# Side-chain changes in a minibinder against a GFA family protein

The starting design is a 90-residue minibinder modelled against a GFA family protein from a Gammaproteobacteria bacterium, where it rests mostly on loops.

Target sequence: MPFTGGCLCGRLRYEIDRRHLNAMHCHCGMGRKAHGTPFSPHLGVRPHQFRWRRRDAEPQAYESSPDAYREFCPRCGTHLLVHGQSGDDTLAIPAGTLDGDPDVTILGHMYVRERVSWCTLEDDLPRYDEWPPGFGPTATGGPEPPHDPH

Starting design: GKEELREKFKEQIREGKALIFDLENEEDIEKLEILIEVLEEEGIKNLADKDMDTVIVVRKKDGEAFVFSLNDMDPEEILEELKKALEEAQ

Computed backbone of the complex, before any changes:
């Protein structure tokens, strides 16, 4: 059975077609403002693994940095997707929008250089100042990646 | 056994399950060694489904920890770093 989730008001509902869910805690400043949290877990999924099951409202997109978009429900404000414009291979989904309490594996923390001091990290998971290897727009040191890590 | 663990690793990789190793644990050191053998024998690109993002997490004895994406990192770099972490733990 696919995993399911949606926005607070229920107008936007989605499915994720994966057997396992993995997430990274992102501490970046943009994400903190967008979610109102000290950090947030984001699932990484491929576009073909994600589908809307209910769209009683049209998701709105905010371009948070060049070629980076945050999609949210226009009725209730819940953020549901972060992605690039150019057919980026990975969608980022705030894990808090999942239904119920599915098994999610937290892989580690990214952008910890921007973390707030008032929220103590208690785990021994990997911590990266920015993107971990293989998780950013360029894993091989190409052009500067977009500035919205989530 | 060892053959059962090898097959379990192949299945977990194909399913996109994160594989986590704590190198303060002797059992995890042994398991990481077996995983490296599987990755070498099968080839990372043959095992990693491009549609199933599979990661390996390694926590070293000194407290440093790393995440390796099988789909998005250079296979030679992944193996080099995993072998380095294993050697340091032994």
């Amino acid at each position: 059975m696919p995993f399911t989730g949606g926005c607070l008001c229920g107008r936007l509902r989605y499915e994720i077609d994966r057997r396992h869910l993995n997430a990274m805690h992102c501490h970046c400043g943009m994400g903190r403002k967008a979610h109102g949290t000290p950090f947030s877990p984001h699932l990484g999924v491929r576009p073909h693994q994600f589908r809307w099951r209910r769209r009683d409202a049209e998701p709105q997109a905010y371009e948070s940095s060049p070629d980076a978009y945050r999609e949210f429900c226009p009725r209730c404000g819940t953020h549901l997707l972060v992605h690039g414009q150019s057919g980026d291979d990975t969608l980022a989904i705030p894990a808090g929008t999942l239904d119920g309490d599915p098994d999610v594996t937290i892989l580690g923390h990214m952008y910890v250089r921007e973390r707030v001091s008032w929220c103590t990290l208690e785990d021994d998971l990997p911590r990266y100042d920015e993107w971990p290897p293989g998780f950013g727009p360029t894993a091989t040191g190409g052009p500067e990646p977009p500035h919205d890590p989530h | 056994g060892k053959e059962e663990l090898r097959e379990k690793f192949k299945e977990q990789i194909r399913e996109g399950k994160a594989l986590i190793f704590d190198l303060e644990n002797e059992e995890d050191i042994e398991k990481l060694e077996i995983l490296i053998e599987v990755l070498e024998e099968e080839g990372i690109k043959n095992l990693a489904d491009k549609d199933m993002d599979t990661v390996i997490v390694v926590r070293k004895k000194d407290g440093e920890a790393f995440v390796f994406s099988l789909n998005d990192m250079d296979p030679e770099e992944i193996l080099e770093e995993l072998k380095k972490a294993l050697e340091e733990a032994q």

The binder's second and third strands lay V55, V57, A65 and V67 over a largely nonpolar patch formed by target L107, P126, Y128 and F135. Binder E15, G16 and K17, at the end of the first helix, meet target R18, R19, H20 and N22, while binder D72 and M73 lie against target G134 and P133.

All structures and outcomes here are computed predictions, and none has been confirmed by experiment. Each trial alters the working design, meaning the best one so far.

## Trial 1: F66->T

Looking at F66->T, the predicted verdict on binding is unfavorable. Binder F66, on the third strand, only grazes target P126 and Y128, yet with threonine the binder has no reliable placement. So little contact suggests that the large nonpolar side chain instead supports the binder's own fold. F66 stays.

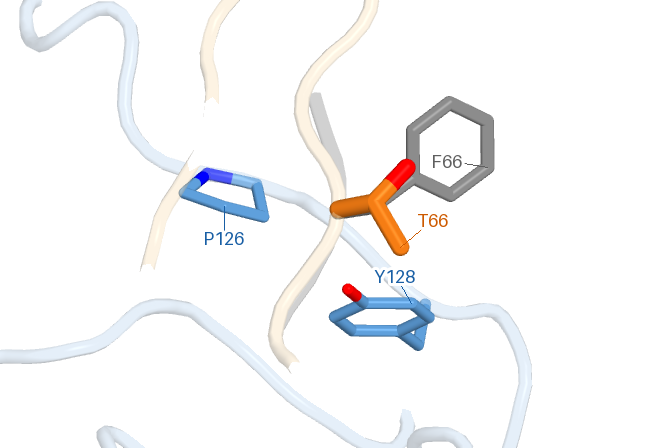
F66->T beside target P126 and Y128, with the old side chain gray, the new one orange and target residues blue, as in every close-up. In every panel, a dashed line is a polar contact in that particular model; the description keeps to bonds found in a majority of the models.

## Trial 2: M73->L

M73->L versus the working design: equivalent in predicted binding. Methionine in this binder loop rests on target P133. Leucine keeps that contact and adds target G134, while binder V55 loses touch with target F135. Either nonpolar side chain appears to serve, and M73 is retained.

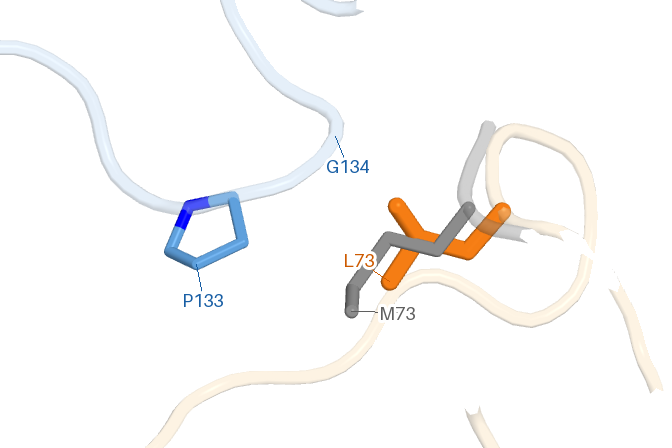
M73->L with target P133 and G134.

## Trial 3: F66->K

According to the prediction, F66->K makes the binder worse at holding the target. The light touch on target P126 and Y128 gives way to an uncertain binding mode. Lysine is long but charged, so its failure alongside threonine suggests a need for nonpolar character. The change is dropped.

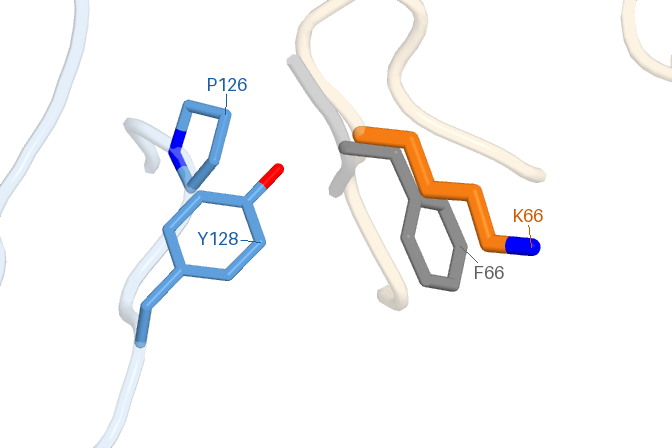
F66->K near target P126 and Y128.

## Trial 4: D72->I

If D72->I is made, binding is expected to be poorer. Binder D72 sits in a loop against target G134, and the isoleucine variant cannot be placed with confidence. A glycine offers mainly backbone, which may suit a polar neighbor better than a branched hydrocarbon. The working design is unchanged.

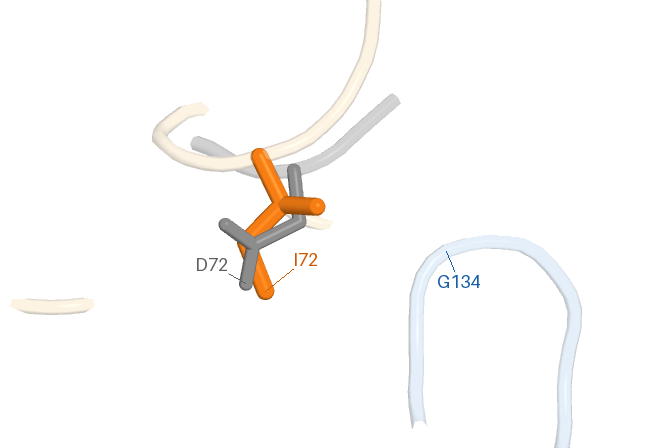
D72->I next to target G134.

## Trial 5: A65->L

For the A65->L variant, predicted binding deteriorates sharply. The methyl group of binder A65, on the third strand, lies against target P126, and with leucine no dependable complex emerges. The strand probably passes too close to the target to admit more bulk. A65 stays.

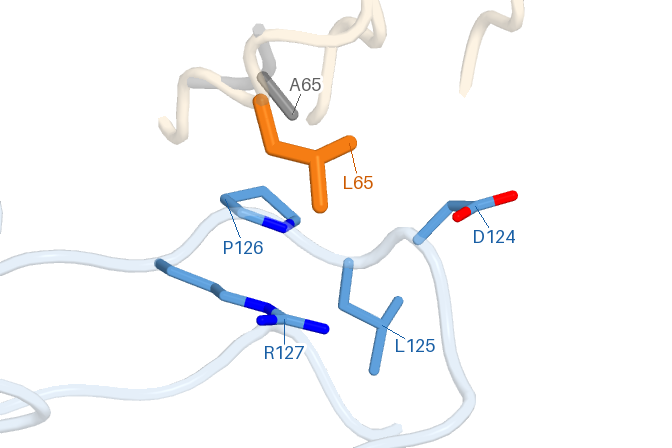
A65->L, with the variant laid onto the earlier design's pose beside target D124, L125, P126 and R127.

## Trial 6: E15->M and V55->Y

As a result of E15->M and V55->Y, predicted affinity increases greatly. On the binder's second strand, tyrosine keeps valine's contacts with target L107 and F135 and also reaches target N22, plausibly filling spare room. Binder M15 leans on target R19 but gives up glutamate's salt bridge to it and hydrogen bond to target H20.

Elsewhere, binder A18 gains a backbone hydrogen bond to target N22, binder R59 gains a salt bridge with target D124, and binder V67 leaves target P126. This trial alone cannot divide the credit. Both changes enter the working design.

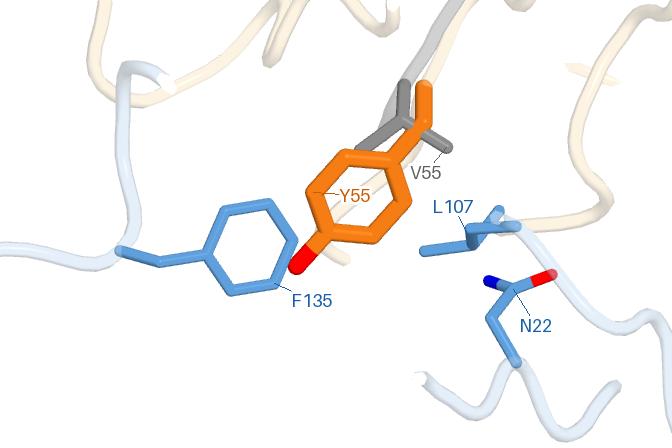
V55->Y among target N22, L107 and F135.

## Trial 7: A65->L

Looking at A65->L in this new background, the computed verdict is strongly unfavorable. Alanine meets only target P126, whereas leucine also touches target R127 and Y128. New contacts form elsewhere, including a salt bridge from binder D49 to target R19, but binder M15, Y55 and R59 lose their packing on target R19, N22 and D124, respectively. The bulk seems to lever the binder out of position, and the change is discarded.

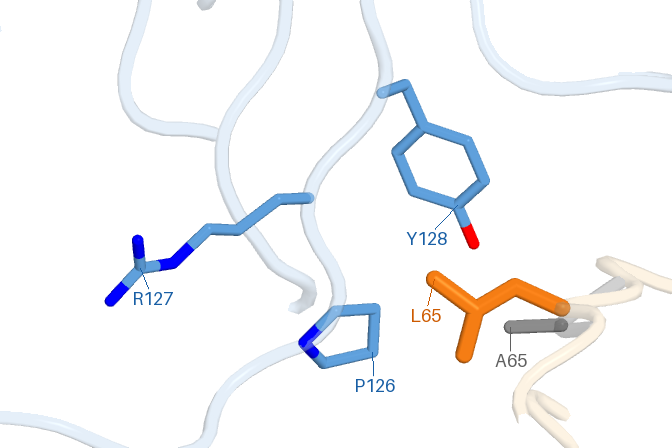
A65->L with target P126, R127 and Y128, the old binder laid onto the new pose.

## Trial 8: A65->I

A65->I versus the working design: far weaker in predicted binding. Isoleucine adds target Y128 to the contact with target P126, and again distant contacts move. Binder M15 slides from target R19 to H20, binder Y55 leaves target N22, and binder D51 no longer rests on target H48. Branching closer to the backbone apparently does not relieve the crowding, so alanine remains.

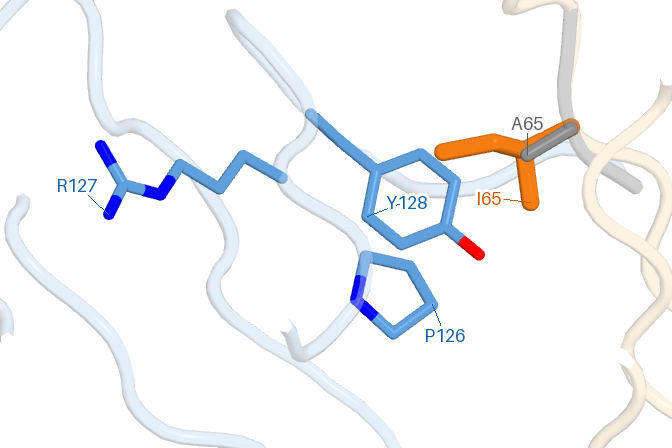
A65->I with target P126, R127 and Y128, the old binder laid onto the new pose.

## Trial 9: M15->E and V67->L

According to the prediction, M15->E with V67->L leaves the binder about as good at holding the target. Glutamate restores the salt bridge to target R19 and the hydrogen bond to target H20. On the third strand, leucine keeps valine's contacts with target Y128 and P132 and adds target M24, L107, P126 and F135.

Against that, binder A18 loses its hydrogen bond to target N22, and binder R59 and D72 lose salt bridges to target D124 and R46. Gains and losses may cancel, and the pair is not adopted.

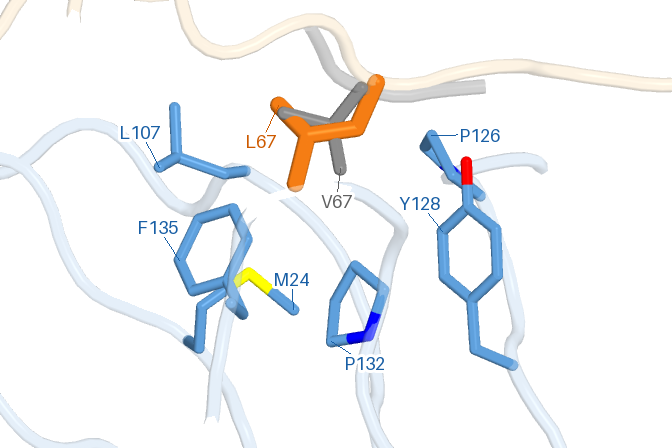
V67->L among target M24, L107, P126, Y128, P132 and F135.

## Trial 10: M15->E

If M15->E is made alone, binding is expected to be better. Glutamate lies along target R19 as methionine does, but also pairs with its charge and hydrogen bonds to target H20. An acid plausibly suits this basic spot. Binder V67 regains target P126, though binder A18 and D51 lose hydrogen bonds to target N22 and H48.

E15 is carried forward. The working design now differs from the start only by V55->Y, which therefore accounts for the gain in trial 6. The result also implies that V67->L offsets the benefit of glutamate in trial 9.

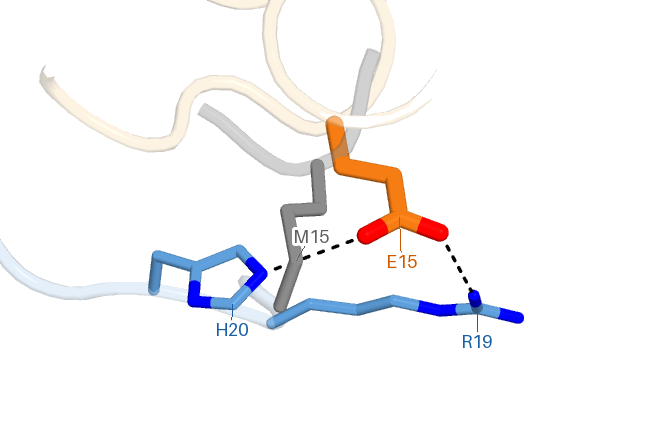
M15->E facing target R19 and H20.

## Trial 11: D53->I

For the D53->I variant, modelled binding deteriorates greatly. Binder D53, in a loop, makes a backbone hydrogen bond to target R18 and a salt bridge with target R46. Isoleucine keeps the backbone bond but can only lean on the arginine, and binder M52 loses contact with target R18. Removing the charge partner of target R46 is a likely cost. D53 stays.

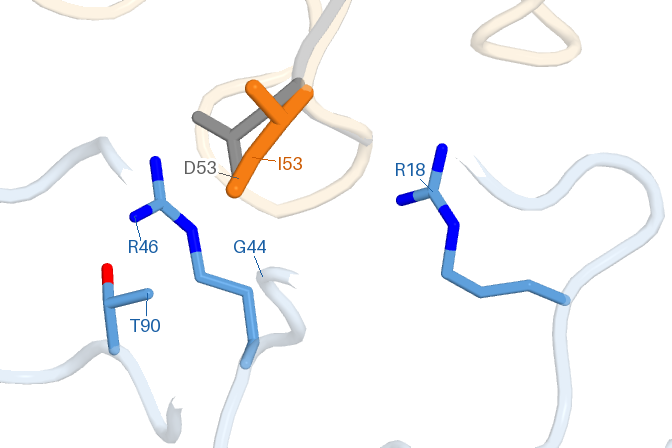
D53->I with target R18, G44, R46 and T90.

## Trial 12: D72->N

As a result of D72->N, computed affinity increases. Where aspartate simply rests on target G134, asparagine also hydrogen bonds to its backbone and touches target A139. The amide is similar in size but can donate a hydrogen bond, which may explain why it helps where isoleucine does not. N72 joins the working design.

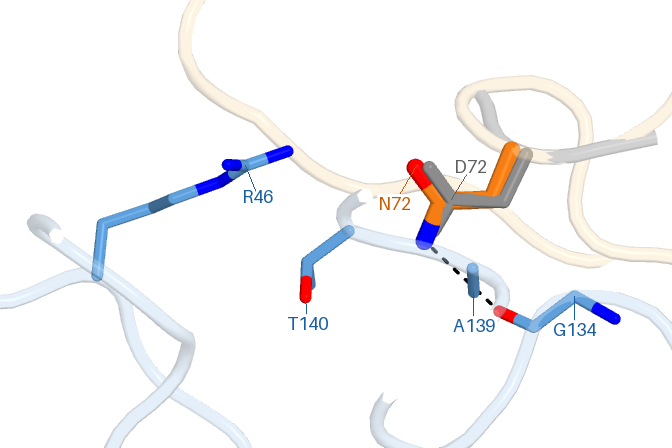
D72->N with target R46, G134, A139 and T140.

## Trial 13: Y55->E and A65->M

Looking at Y55->E with A65->M, the predicted verdict is strongly unfavorable. Binder E55 hydrogen bonds to target N22 and still touches target L107 and F135, but sets a charge against them in place of an aromatic ring. Binder M65 spreads from target P126 onto D124 and L125, and binder S69 picks up target G134. Burying a charge or crowding the strand could each be responsible. Neither change is kept.

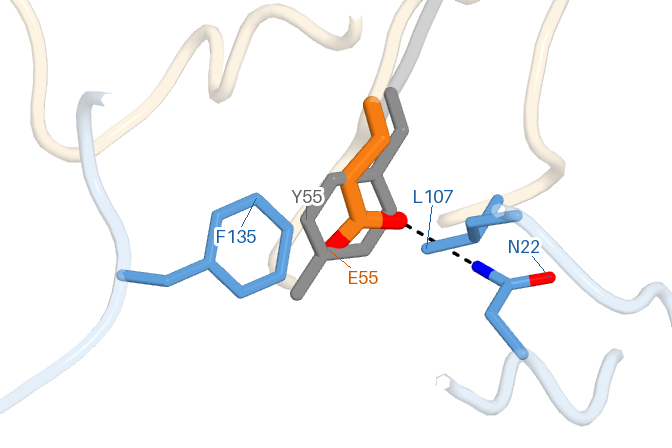
Y55->E among target N22, L107 and F135.

## Trial 14: F66->M

F66->M versus the working design: equivalent in modelled binding. Methionine brushes target P126 and Y128 as lightly as phenylalanine does, and binder N72 loses its touch on target A139. Tolerance of methionine, but not threonine or lysine, fits a structural role for a sizable nonpolar residue. F66 is retained.

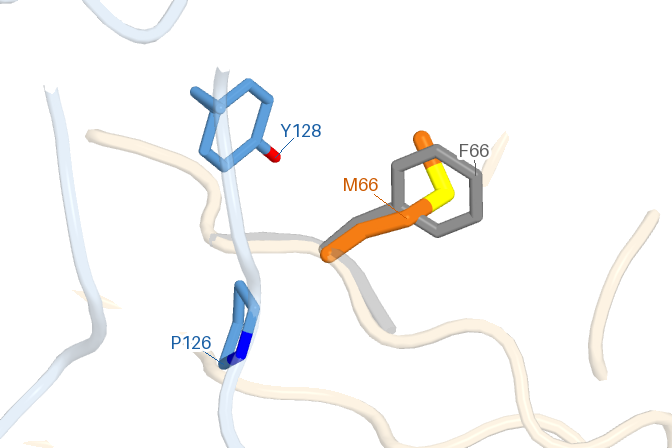
F66->M near target P126 and Y128.

## Trial 15: R59->K and A65->M

According to the prediction, R59->K with A65->M makes the binder much worse at holding the target. Lysine on the second strand preserves the salt bridge to target D124 but not arginine's packing against it. Methionine again extends past target P126 to D124 and L125, and binder S69 gains target G134. Earlier results cast suspicion on bulk at binder position 65, although methionine is not tested alone. Both changes are dropped.

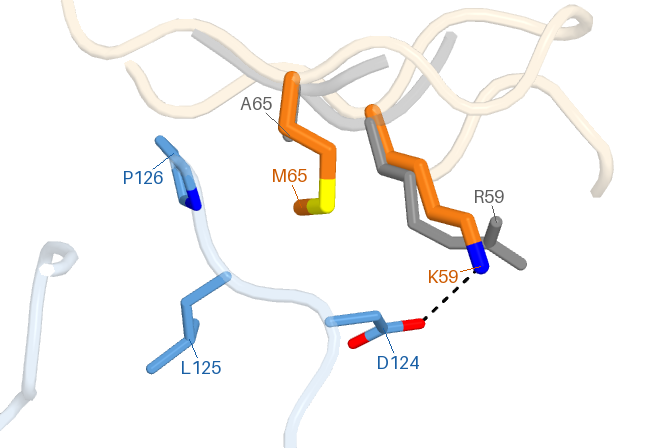
A65->M and R59->K beside target D124, L125 and P126.

## Trial 16: D51->H and A65->L

If D51->H and A65->L are made, binding is expected to be far poorer. In the working design, binder loop residue D51 lies on target H48 and makes a backbone hydrogen bond to target Q49, while binder A65 meets target P126. The variant's placement is too uncertain to give new contacts. A65->L is already very damaging alone, so the effect of histidine is unknown. Neither is adopted.

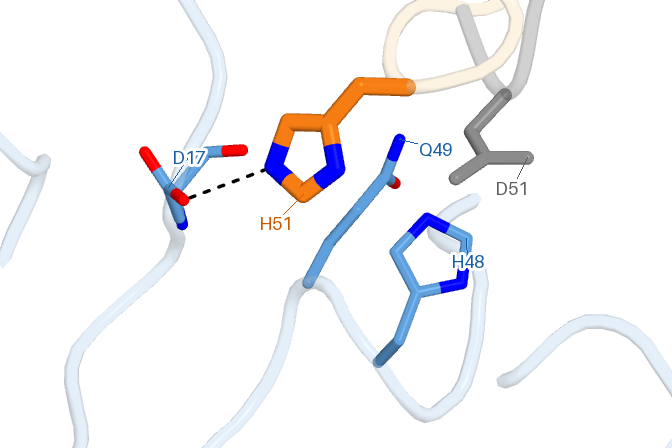
D51->H with target D17, H48 and Q49.

## Trial 17: R59->A

For the R59->A variant, predicted binding persists roughly unchanged. Alanine gives up the salt bridge and nearly all contact with target D124, while binder A18 gains target T105. The ion pair seems to add little, which points further toward A65->M as the problem in trial 15. R59 stays.

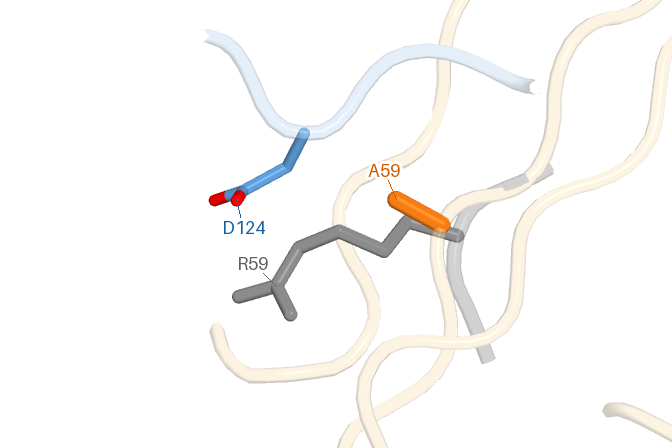
R59->A opposite target D124.

## Trial 18: E15->D

With E15->D, computed affinity holds. The shorter acid still touches target R19 but loses the salt bridge and the hydrogen bond to target H20. Those bonds therefore do not fully explain glutamate's advantage over methionine, and a negative charge near the arginine may be enough. E15 is retained.

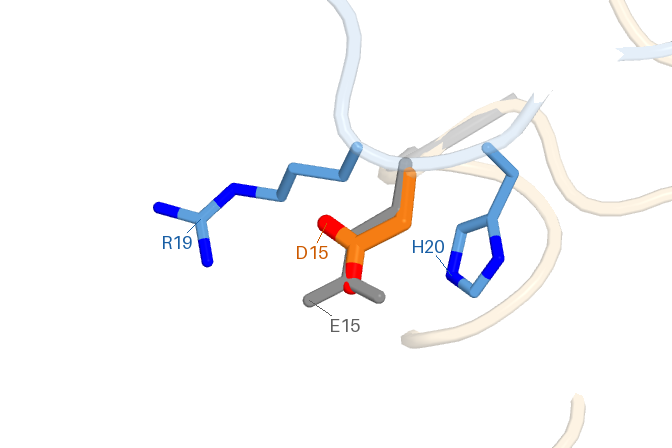
E15->D facing target R19 and H20.

## Trial 19: V67->A

Looking at V67->A, the predicted verdict is unfavorable. Alanine keeps the backbone hydrogen bond to target Y128 but loses valine's packing against target P126, Y128, P132 and F135. New contacts from binder A18 to target T105 and binder S69 to target G134 apparently cannot make up for the uncovered nonpolar surface. V67 stays.

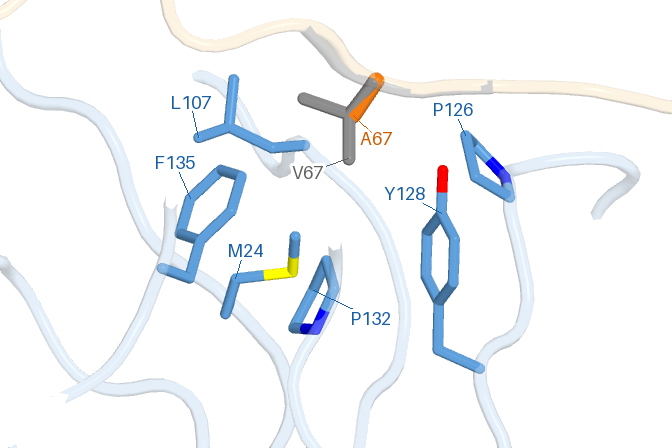
V67->A among target M24, L107, P126, Y128, P132 and F135.

## The final design and what the target wants

The best design overall comes from trial 12 and differs from the start by V55->Y and D72->N. It is predicted to bind far better than the start, with a confidently modelled interface.

Final design: GKEELREKFKEQIREGKALIFDLENEEDIEKLEILIEVLEEEGIKNLADKDMDTYIVVRKKDGEAFVFSLNNMDPEEILEELKKALEEAQ

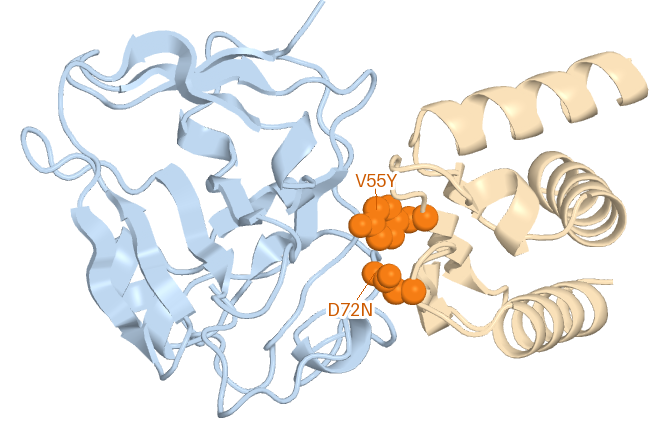
The whole final complex, with the target pale blue, the binder pale orange and side chains that differ from the start as orange spheres.

The predictions favor strands whose side chains are sized to the patch around target L107, P126, Y128 and F135. Binder position 55 does best with tyrosine, which covers nonpolar surface and reaches target N22. Binder position 67 suits valine, since alanine loses packing and leucine adds contacts without benefit. Binder position 65 should stay small, as every variant with a larger residue there fares far worse. Between those two, position 66 favors phenylalanine or methionine, probably to support the fold.

Around that patch, the predictions favor matched polar groups on the binder: aspartate at 53 for target R46, an acid at 15 near target R19, and asparagine at 72 for the backbone of target G134. Binder positions 59 and 73 tolerate alanine and leucine, respectively. The changes to avoid are added bulk at 65, a trimmed side chain at 67, polar residues at 66, and nonpolar replacements at 15, 53 or 72.